# Designing a minibinder against a putative arsenate reductase

The target is a putative arsenate reductase from Neisseria gonorrhoeae.

Target sequence: MSEIKIFHNPRCSKSRAAVSLLEERGIAAEAVKYLDTPPDLSELKDIFNKLGLESARGMMRVKDDLYKELGLDNPDLDNDALLRAIADHPALLERPIVLGKR

Starting binder: QRRLRFRDPFRRSSGAEVVIDFDGPAPPANSDISFAVIGGRIVVRFDSGREVVIPMSDDDDDNDQLFKLFLEMFLYFLLN

Predicted complex (target, then binder):
Amino acid sequence: MSEIKIFHNPRCSKSRAAVSLLEERGIAAEAVKYLDTPPDLSELKDIFNKLGLESARGMMRVKDDLYKELGLDNPDLDNDALLRAIADHPALLERPIVLGKR
Amino acid sequence: QRRLRFRDPFRRSSGAEVVIDFDGPAPPANSDISFAVIGGRIVVRFDSGREVVIPMSDDDDDNDQLFKLFLEMFLYFLLN
């Protein structure tokens, strides 16, 4: 059976649209409210690898004030530092993220 | 070559379809497929490294419909 996990924020319309479609179709998925149950660094590394990213900035909300306040545009920061920043500040995570396995 | 057909989220009442050309074999059993927003684009990615990428709309259309289209495409690849 296929396995589906969604990282979402119910206050976000894009996240609600994704969850709503799964419910409409009767599709079982593990729904993670990542602000309530934040992914740890190990999970964030797994997400980073599954999304095939070269930079962890691809999974970050880089236009948010929080990103700017934390100085995360510094080009000297490597992916480990960026992923640790997401672990420390889950609001940085871009959403939704839907991971599936056939 | 495969052509995948999805209901057009902006013209649902007409039954219009969006056709996406997917050039490649069907994803293997037990492979990973992901759907995410990456750099302001909606991306469906496969274990092979293949990606189906659509830029997000900048008009007044509800991005909810765009996300539904991509999630339907993701589910198609995952379940078929």

Every structure and outcome here is a computed prediction, and none comes from measurement.

## The binder's helix

What happens when K68Y, L75V, L78E and N80Y are made together, along the helix and just past its end?

Prediction: The variant scores far below the starting design, which remains the working design. It cannot be placed reliably on the target, so its contacts are unknown. Originally, binder L75 rests against target L22 and I27, while binder L78 nestles among target S2, I4 and G100 to R102. Shrinking one leucine and putting a charge in place of the other plausibly spoils this packing, though no single substitution can be blamed.

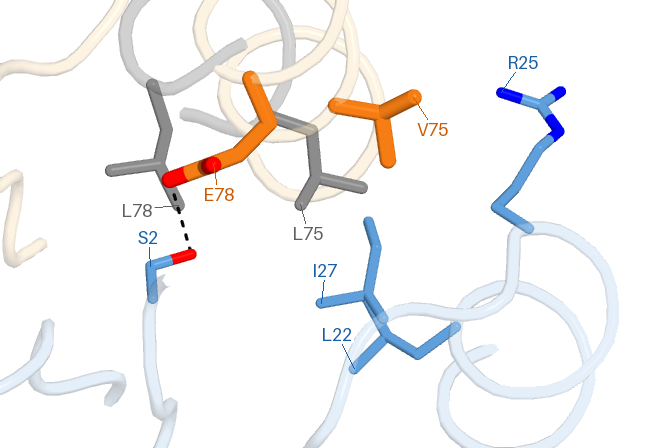
L78E and L75V near target S2, L22, R25 and I27, with the old binder overlaid on the new pose, old side chains gray, new ones orange and target residues blue. Throughout, dashed lines are the polar contacts of just the one model drawn; some don't hold up in repeat predictions, and the text doesn't count them.

What about F67M, earlier in the helix?

Prediction: The substitution is predicted to be beneficial, and it enters the working design. Both side chains lie against target K14 and P96. With the partners unchanged, flexible methionine may simply fit between the lysine's hydrocarbon stem and the proline better than a rigid ring does.

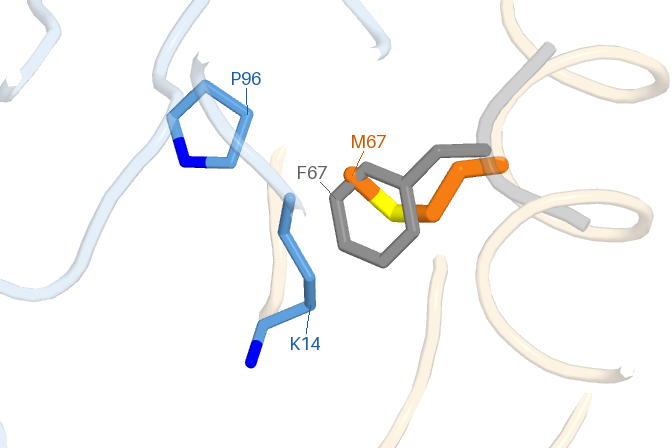
F67M beside target K14 and P96.

How does L79Y fare at the helix's far end?

Prediction: It scores level with the working design and is not kept. Leucine touches target I27, whereas tyrosine turns to target S2 and I4, apparently an even trade.

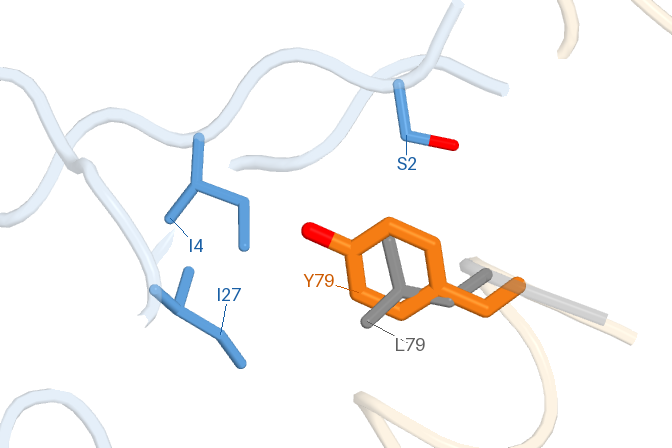
L79Y with target S2, I4 and I27.

## The pairing strand and its surroundings

The binder's third strand runs alongside a target strand. What does I33H do there?

Prediction: This variant is expected to be a much weaker binder, so I33 stays. The backbone hydrogen bond to target G100 survives, but packing against target R102 goes, as do the bonds from binder P27 and N30 to target R102 and K101. A polar ring may unsettle this stretch of the binder.

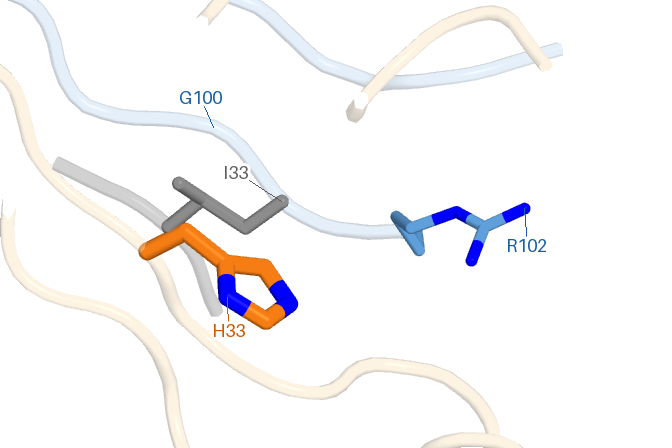
I33H next to target G100 and R102.

And D32S, one position earlier?

Prediction: The effect is predicted to be neutral, and D32 stays. Serine gives up the salt bridge to target K101, while binder D60 and D64 gain bridges to target K14. Either these compensate or the original bridge contributes little.

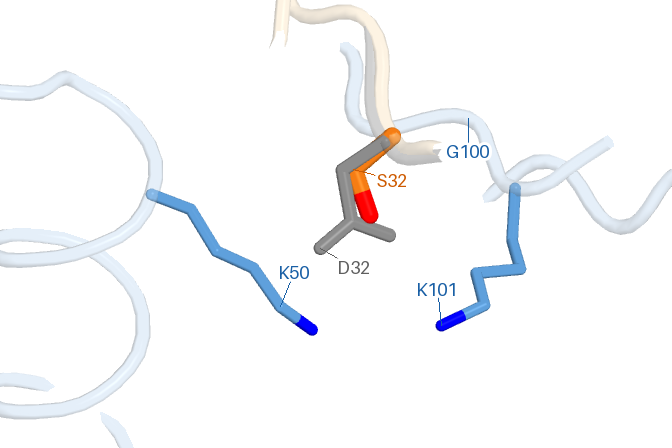
D32S among target K50, G100 and K101.

What follows from combining I38Y, R45T and E51L in the strands with L71S in the helix?

Prediction: The combination is predicted to be strongly deleterious and is dropped. No dependable bound arrangement emerges. In the working design, binder I38 meets target L53 and G58, binder R45 meets target L51 and G52, and binder L71 covers target A18 and L21; binder E51 has no lasting partner. Serine seems poorly suited to that nonpolar patch, but its effect is not isolated.

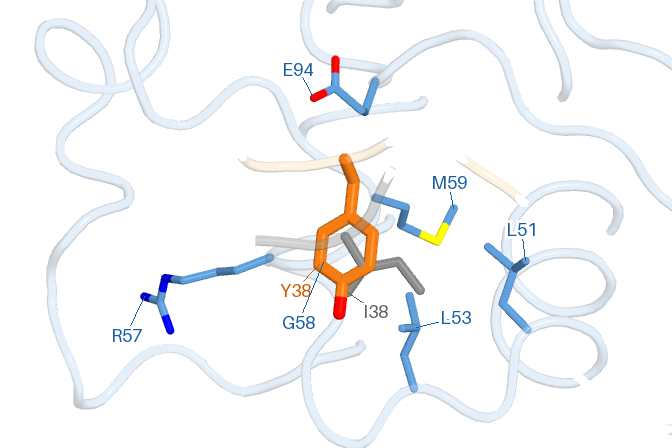
I38Y amid target L51, L53, R57, G58, M59 and E94.

## The binder's C-terminus

What does L78Y do by itself?

Prediction: The variant is predicted to bind worse, and leucine stays. Tyrosine keeps the leucine's neighbors and adds a hydrogen bond to the backbone of target E3. However, binder N30 and D32 lose their links to target K101, suggesting that the larger ring disturbs the adjacent strand.

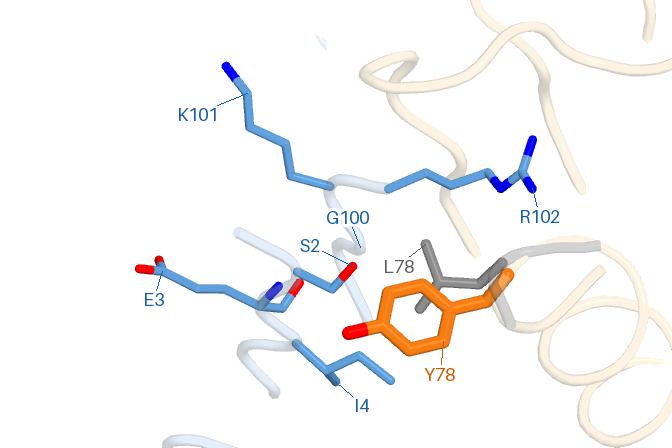
L78Y between target S2 to I4 and G100 to R102.

Does N80Y, at the tip of the chain, change the picture?

Prediction: It comes out neutral and is left behind. Asparagine only grazes target R102, while tyrosine makes a hydrogen bond to it involving the backbone. A chain end may be too mobile to profit from such a bond.

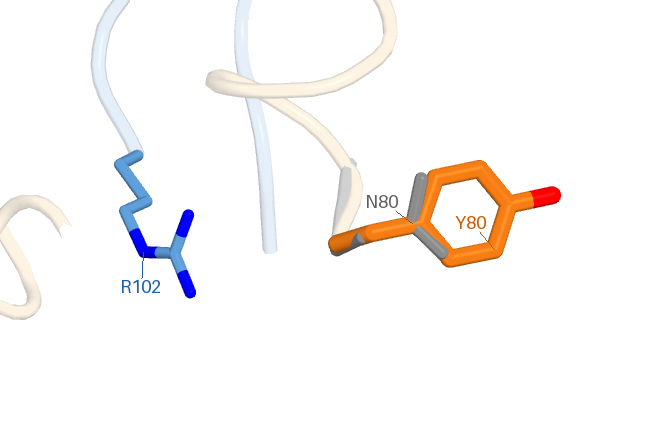
N80Y alongside target R102.

## Across the strand and helix

Suppose D32S, S34T, I38G and R50E are made together in the strands. Where does the variant land?

Prediction: It scores about the same as the working design, which stands. Threonine at binder position 34 settles against target K50, L51 and L99, which serine only brushes. Meanwhile, binder G38 gives up packing with target L53 and G58, binder S32 loses the bridge to target K101, and binder position 50 stays unengaged. Gains and losses may cancel.

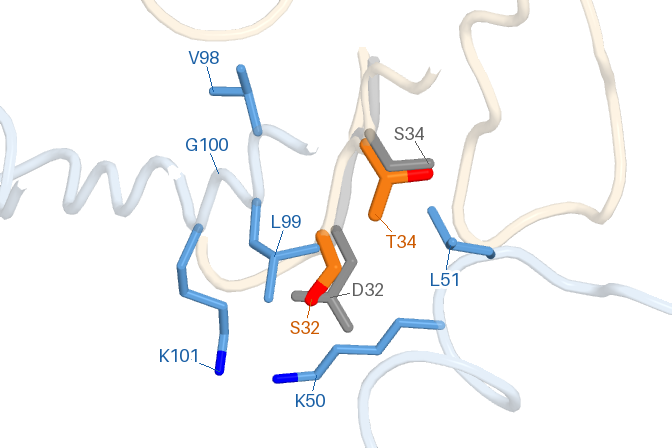
S34T and D32S facing target K50, L51 and V98 to K101.

How about the loop substitutions A29E and M56E, with M67D and L78Y in the helix?

Prediction: A much weaker binder is expected, and none of them is kept. Binder D67 forms a salt bridge with target K14, but the methionine packing on target K14 and P96 disappears. Binder Y78 again reaches target E3, and binder position 29 remains peripheral. Nonpolar contact may suit target K14 better than charge at these positions, although L78Y is already unfavorable alone.

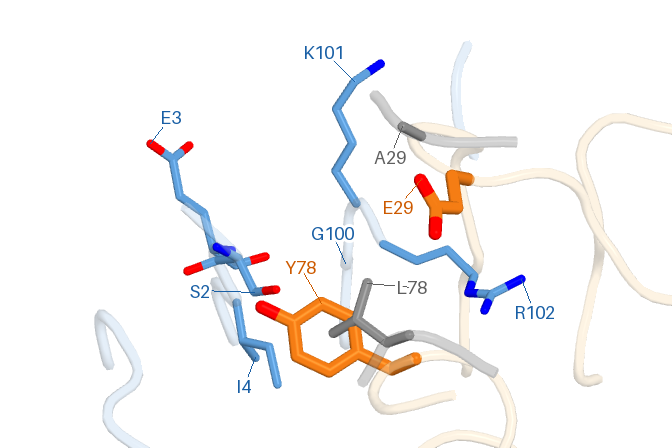
L78Y and A29E with target S2 to I4 and G100 to R102.

What is the joint effect of V37A in the pairing strand, S48N in a loop, and K68R and E72D in the helix?

Prediction: The set is predicted to be neutral and is not adopted. Binder A37 trades contact with target E94 for packing and a backbone hydrogen bond with target P96. Binder R68 pairs with target E24 but approaches the like charge of target R25. The shorter binder D72 retains its bridge to that arginine while leaving target L21, and binder N48 makes no consistent contact.

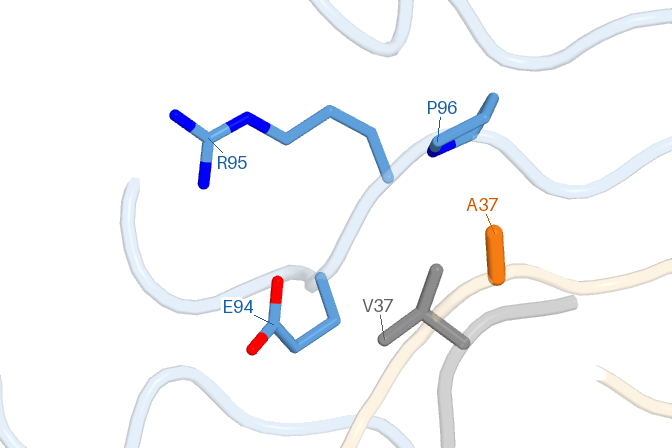
V37A near target E94, R95 and P96.

What if L79A trims the end of the helix?

Prediction: Expected binding is essentially unchanged, and L79 stays. Alanine touches target M1 in place of I27. Since tyrosine is also tolerated, size seems to matter little here.

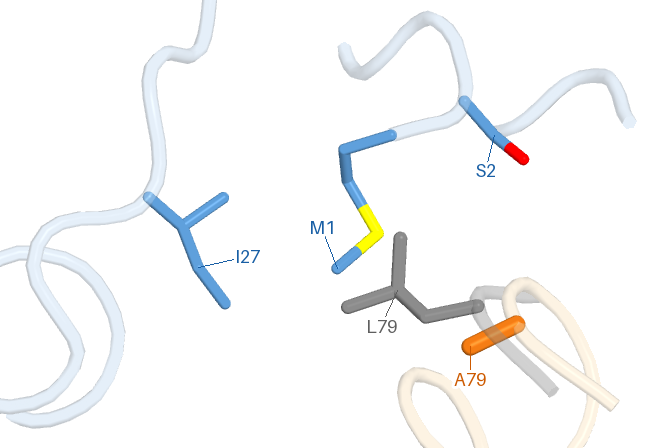
L79A with target M1, S2 and I27.

How do A29P, N30G, V37A and I38L fare, in and just before the pairing strand?

Prediction: The variant scores on a par with the working design and is set aside. Binder L38 shifts from target L53 and G58 to M59, E94 and I97, and binder A37 again bonds to target P96. Binder P29 stays marginal, while binder G30 preserves the hydrogen bond to target K101, which evidently needs no asparagine side chain.

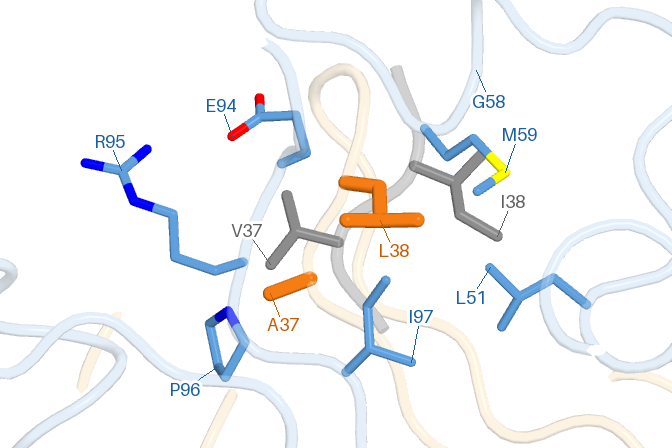
I38L and V37A among target L51, G58, M59 and E94 to I97.

Threonine is branched like isoleucine. What does I33T do to the pairing strand?

Prediction: It is predicted to be deleterious, so isoleucine remains. The backbone bond to target G100 persists, but target R102 loses its packing with this position and its hydrogen bond with binder F77. Neutral variants lose that packing too, so it is an insufficient explanation. Threonine and histidine are both more polar than isoleucine, hinting that a hydrophobic side chain helps hold the strand in place.

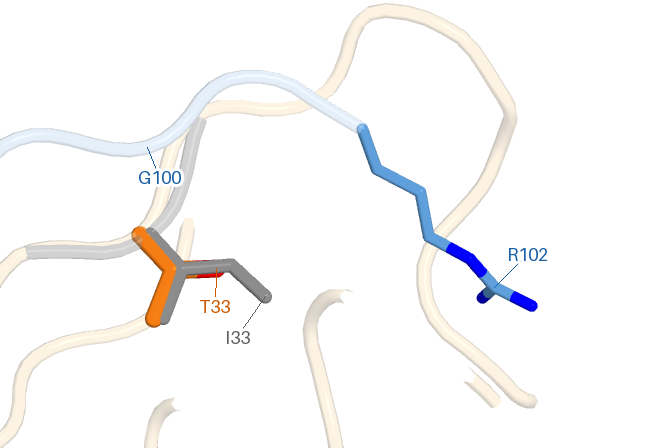
I33T beside target G100 and R102.

What comes of P9R and S34V in the strands, together with E72D and F74M in the helix?

Prediction: This variant is predicted to bind better and becomes the working design. Binder V34 presses against target K50, L51 and L99, where serine hardly reaches, and valine suits both a strand and a nonpolar surface. Binder M74 keeps target V98 and exchanges G100 for L99. Binder D72 holds the bridge to target R25, and binder R9 has no regular target partner. The credit cannot be divided, especially as threonine at position 34 makes similar contacts in a neutral variant.

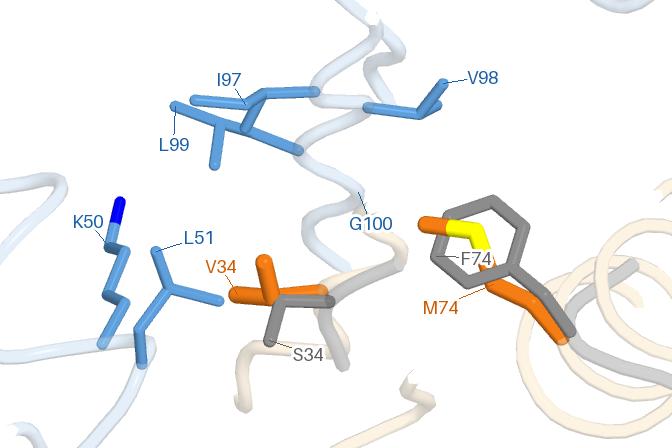
S34V and F74M against target K50, L51 and I97 to G100.

And F35L, in the middle of the pairing strand?

Prediction: It scores slightly above the working design and is kept. Like phenylalanine, leucine sits against target V98 and shares a backbone hydrogen bond with it. Nearby, binder A36, V37 and I38 regain target L51, E94 and L53, respectively, while other contacts lapse, including binder D32's bridge to target K50. The smaller side chain may let the strand settle a little differently.

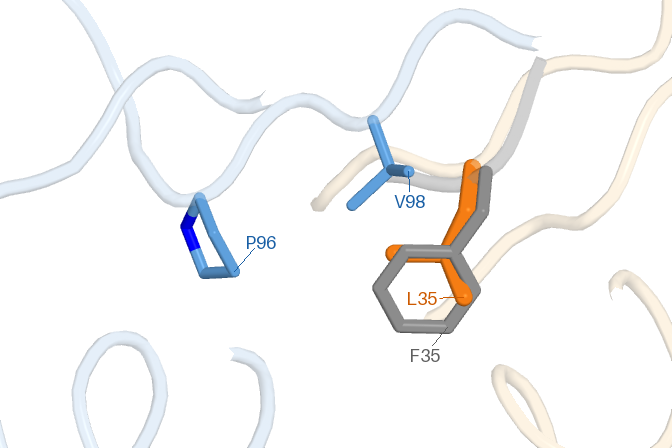
F35L with target P96 and V98.

## The whole interface

The best design carries P9R, S34V, F35L, F67M, E72D and F74M, and is predicted to bind far better than the starting one.

Final binder: QRRLRFRDRFRRSSGAEVVIDFDGPAPPANSDIVLAVIGGRIVVRFDSGREVVIPMSDDDDDNDQLMKLFLDMMLYFLLN

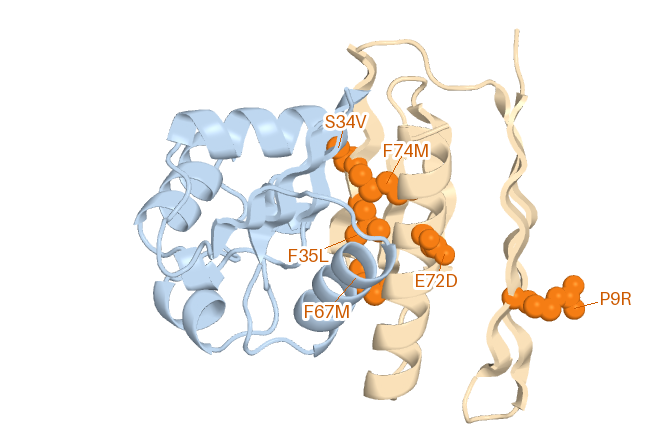
The final complex, with the target pale blue, the binder pale orange and side chains that differ from the start as orange spheres.

The predictions favor a binder strand, around positions 30 to 35, whose backbone pairs with target V98 to R102. Its preferred side chains are aliphatic: isoleucine at 33, leucine narrowly over phenylalanine at 35 and, on less direct evidence, valine at 34 facing target K50, L51 and L99.

They also favor a helix with a nonpolar face. Methionine at binder position 67, against target K14 and P96, and leucine at 78, between target I4 and G100 to R102, have support from single substitutions. Binder L71, M74 and L75 cover target A18, L21, L22, I27 and V98, though they are tested only in groups, and either acidic residue at binder position 72 can pair with target R25.

Binder positions 32, 79 and 80 appear tolerant. The predictions argue against polar residues at 33, tyrosine at 78, and combinations that put charged or polar side chains on the helix's nonpolar face, even when a new salt bridge results.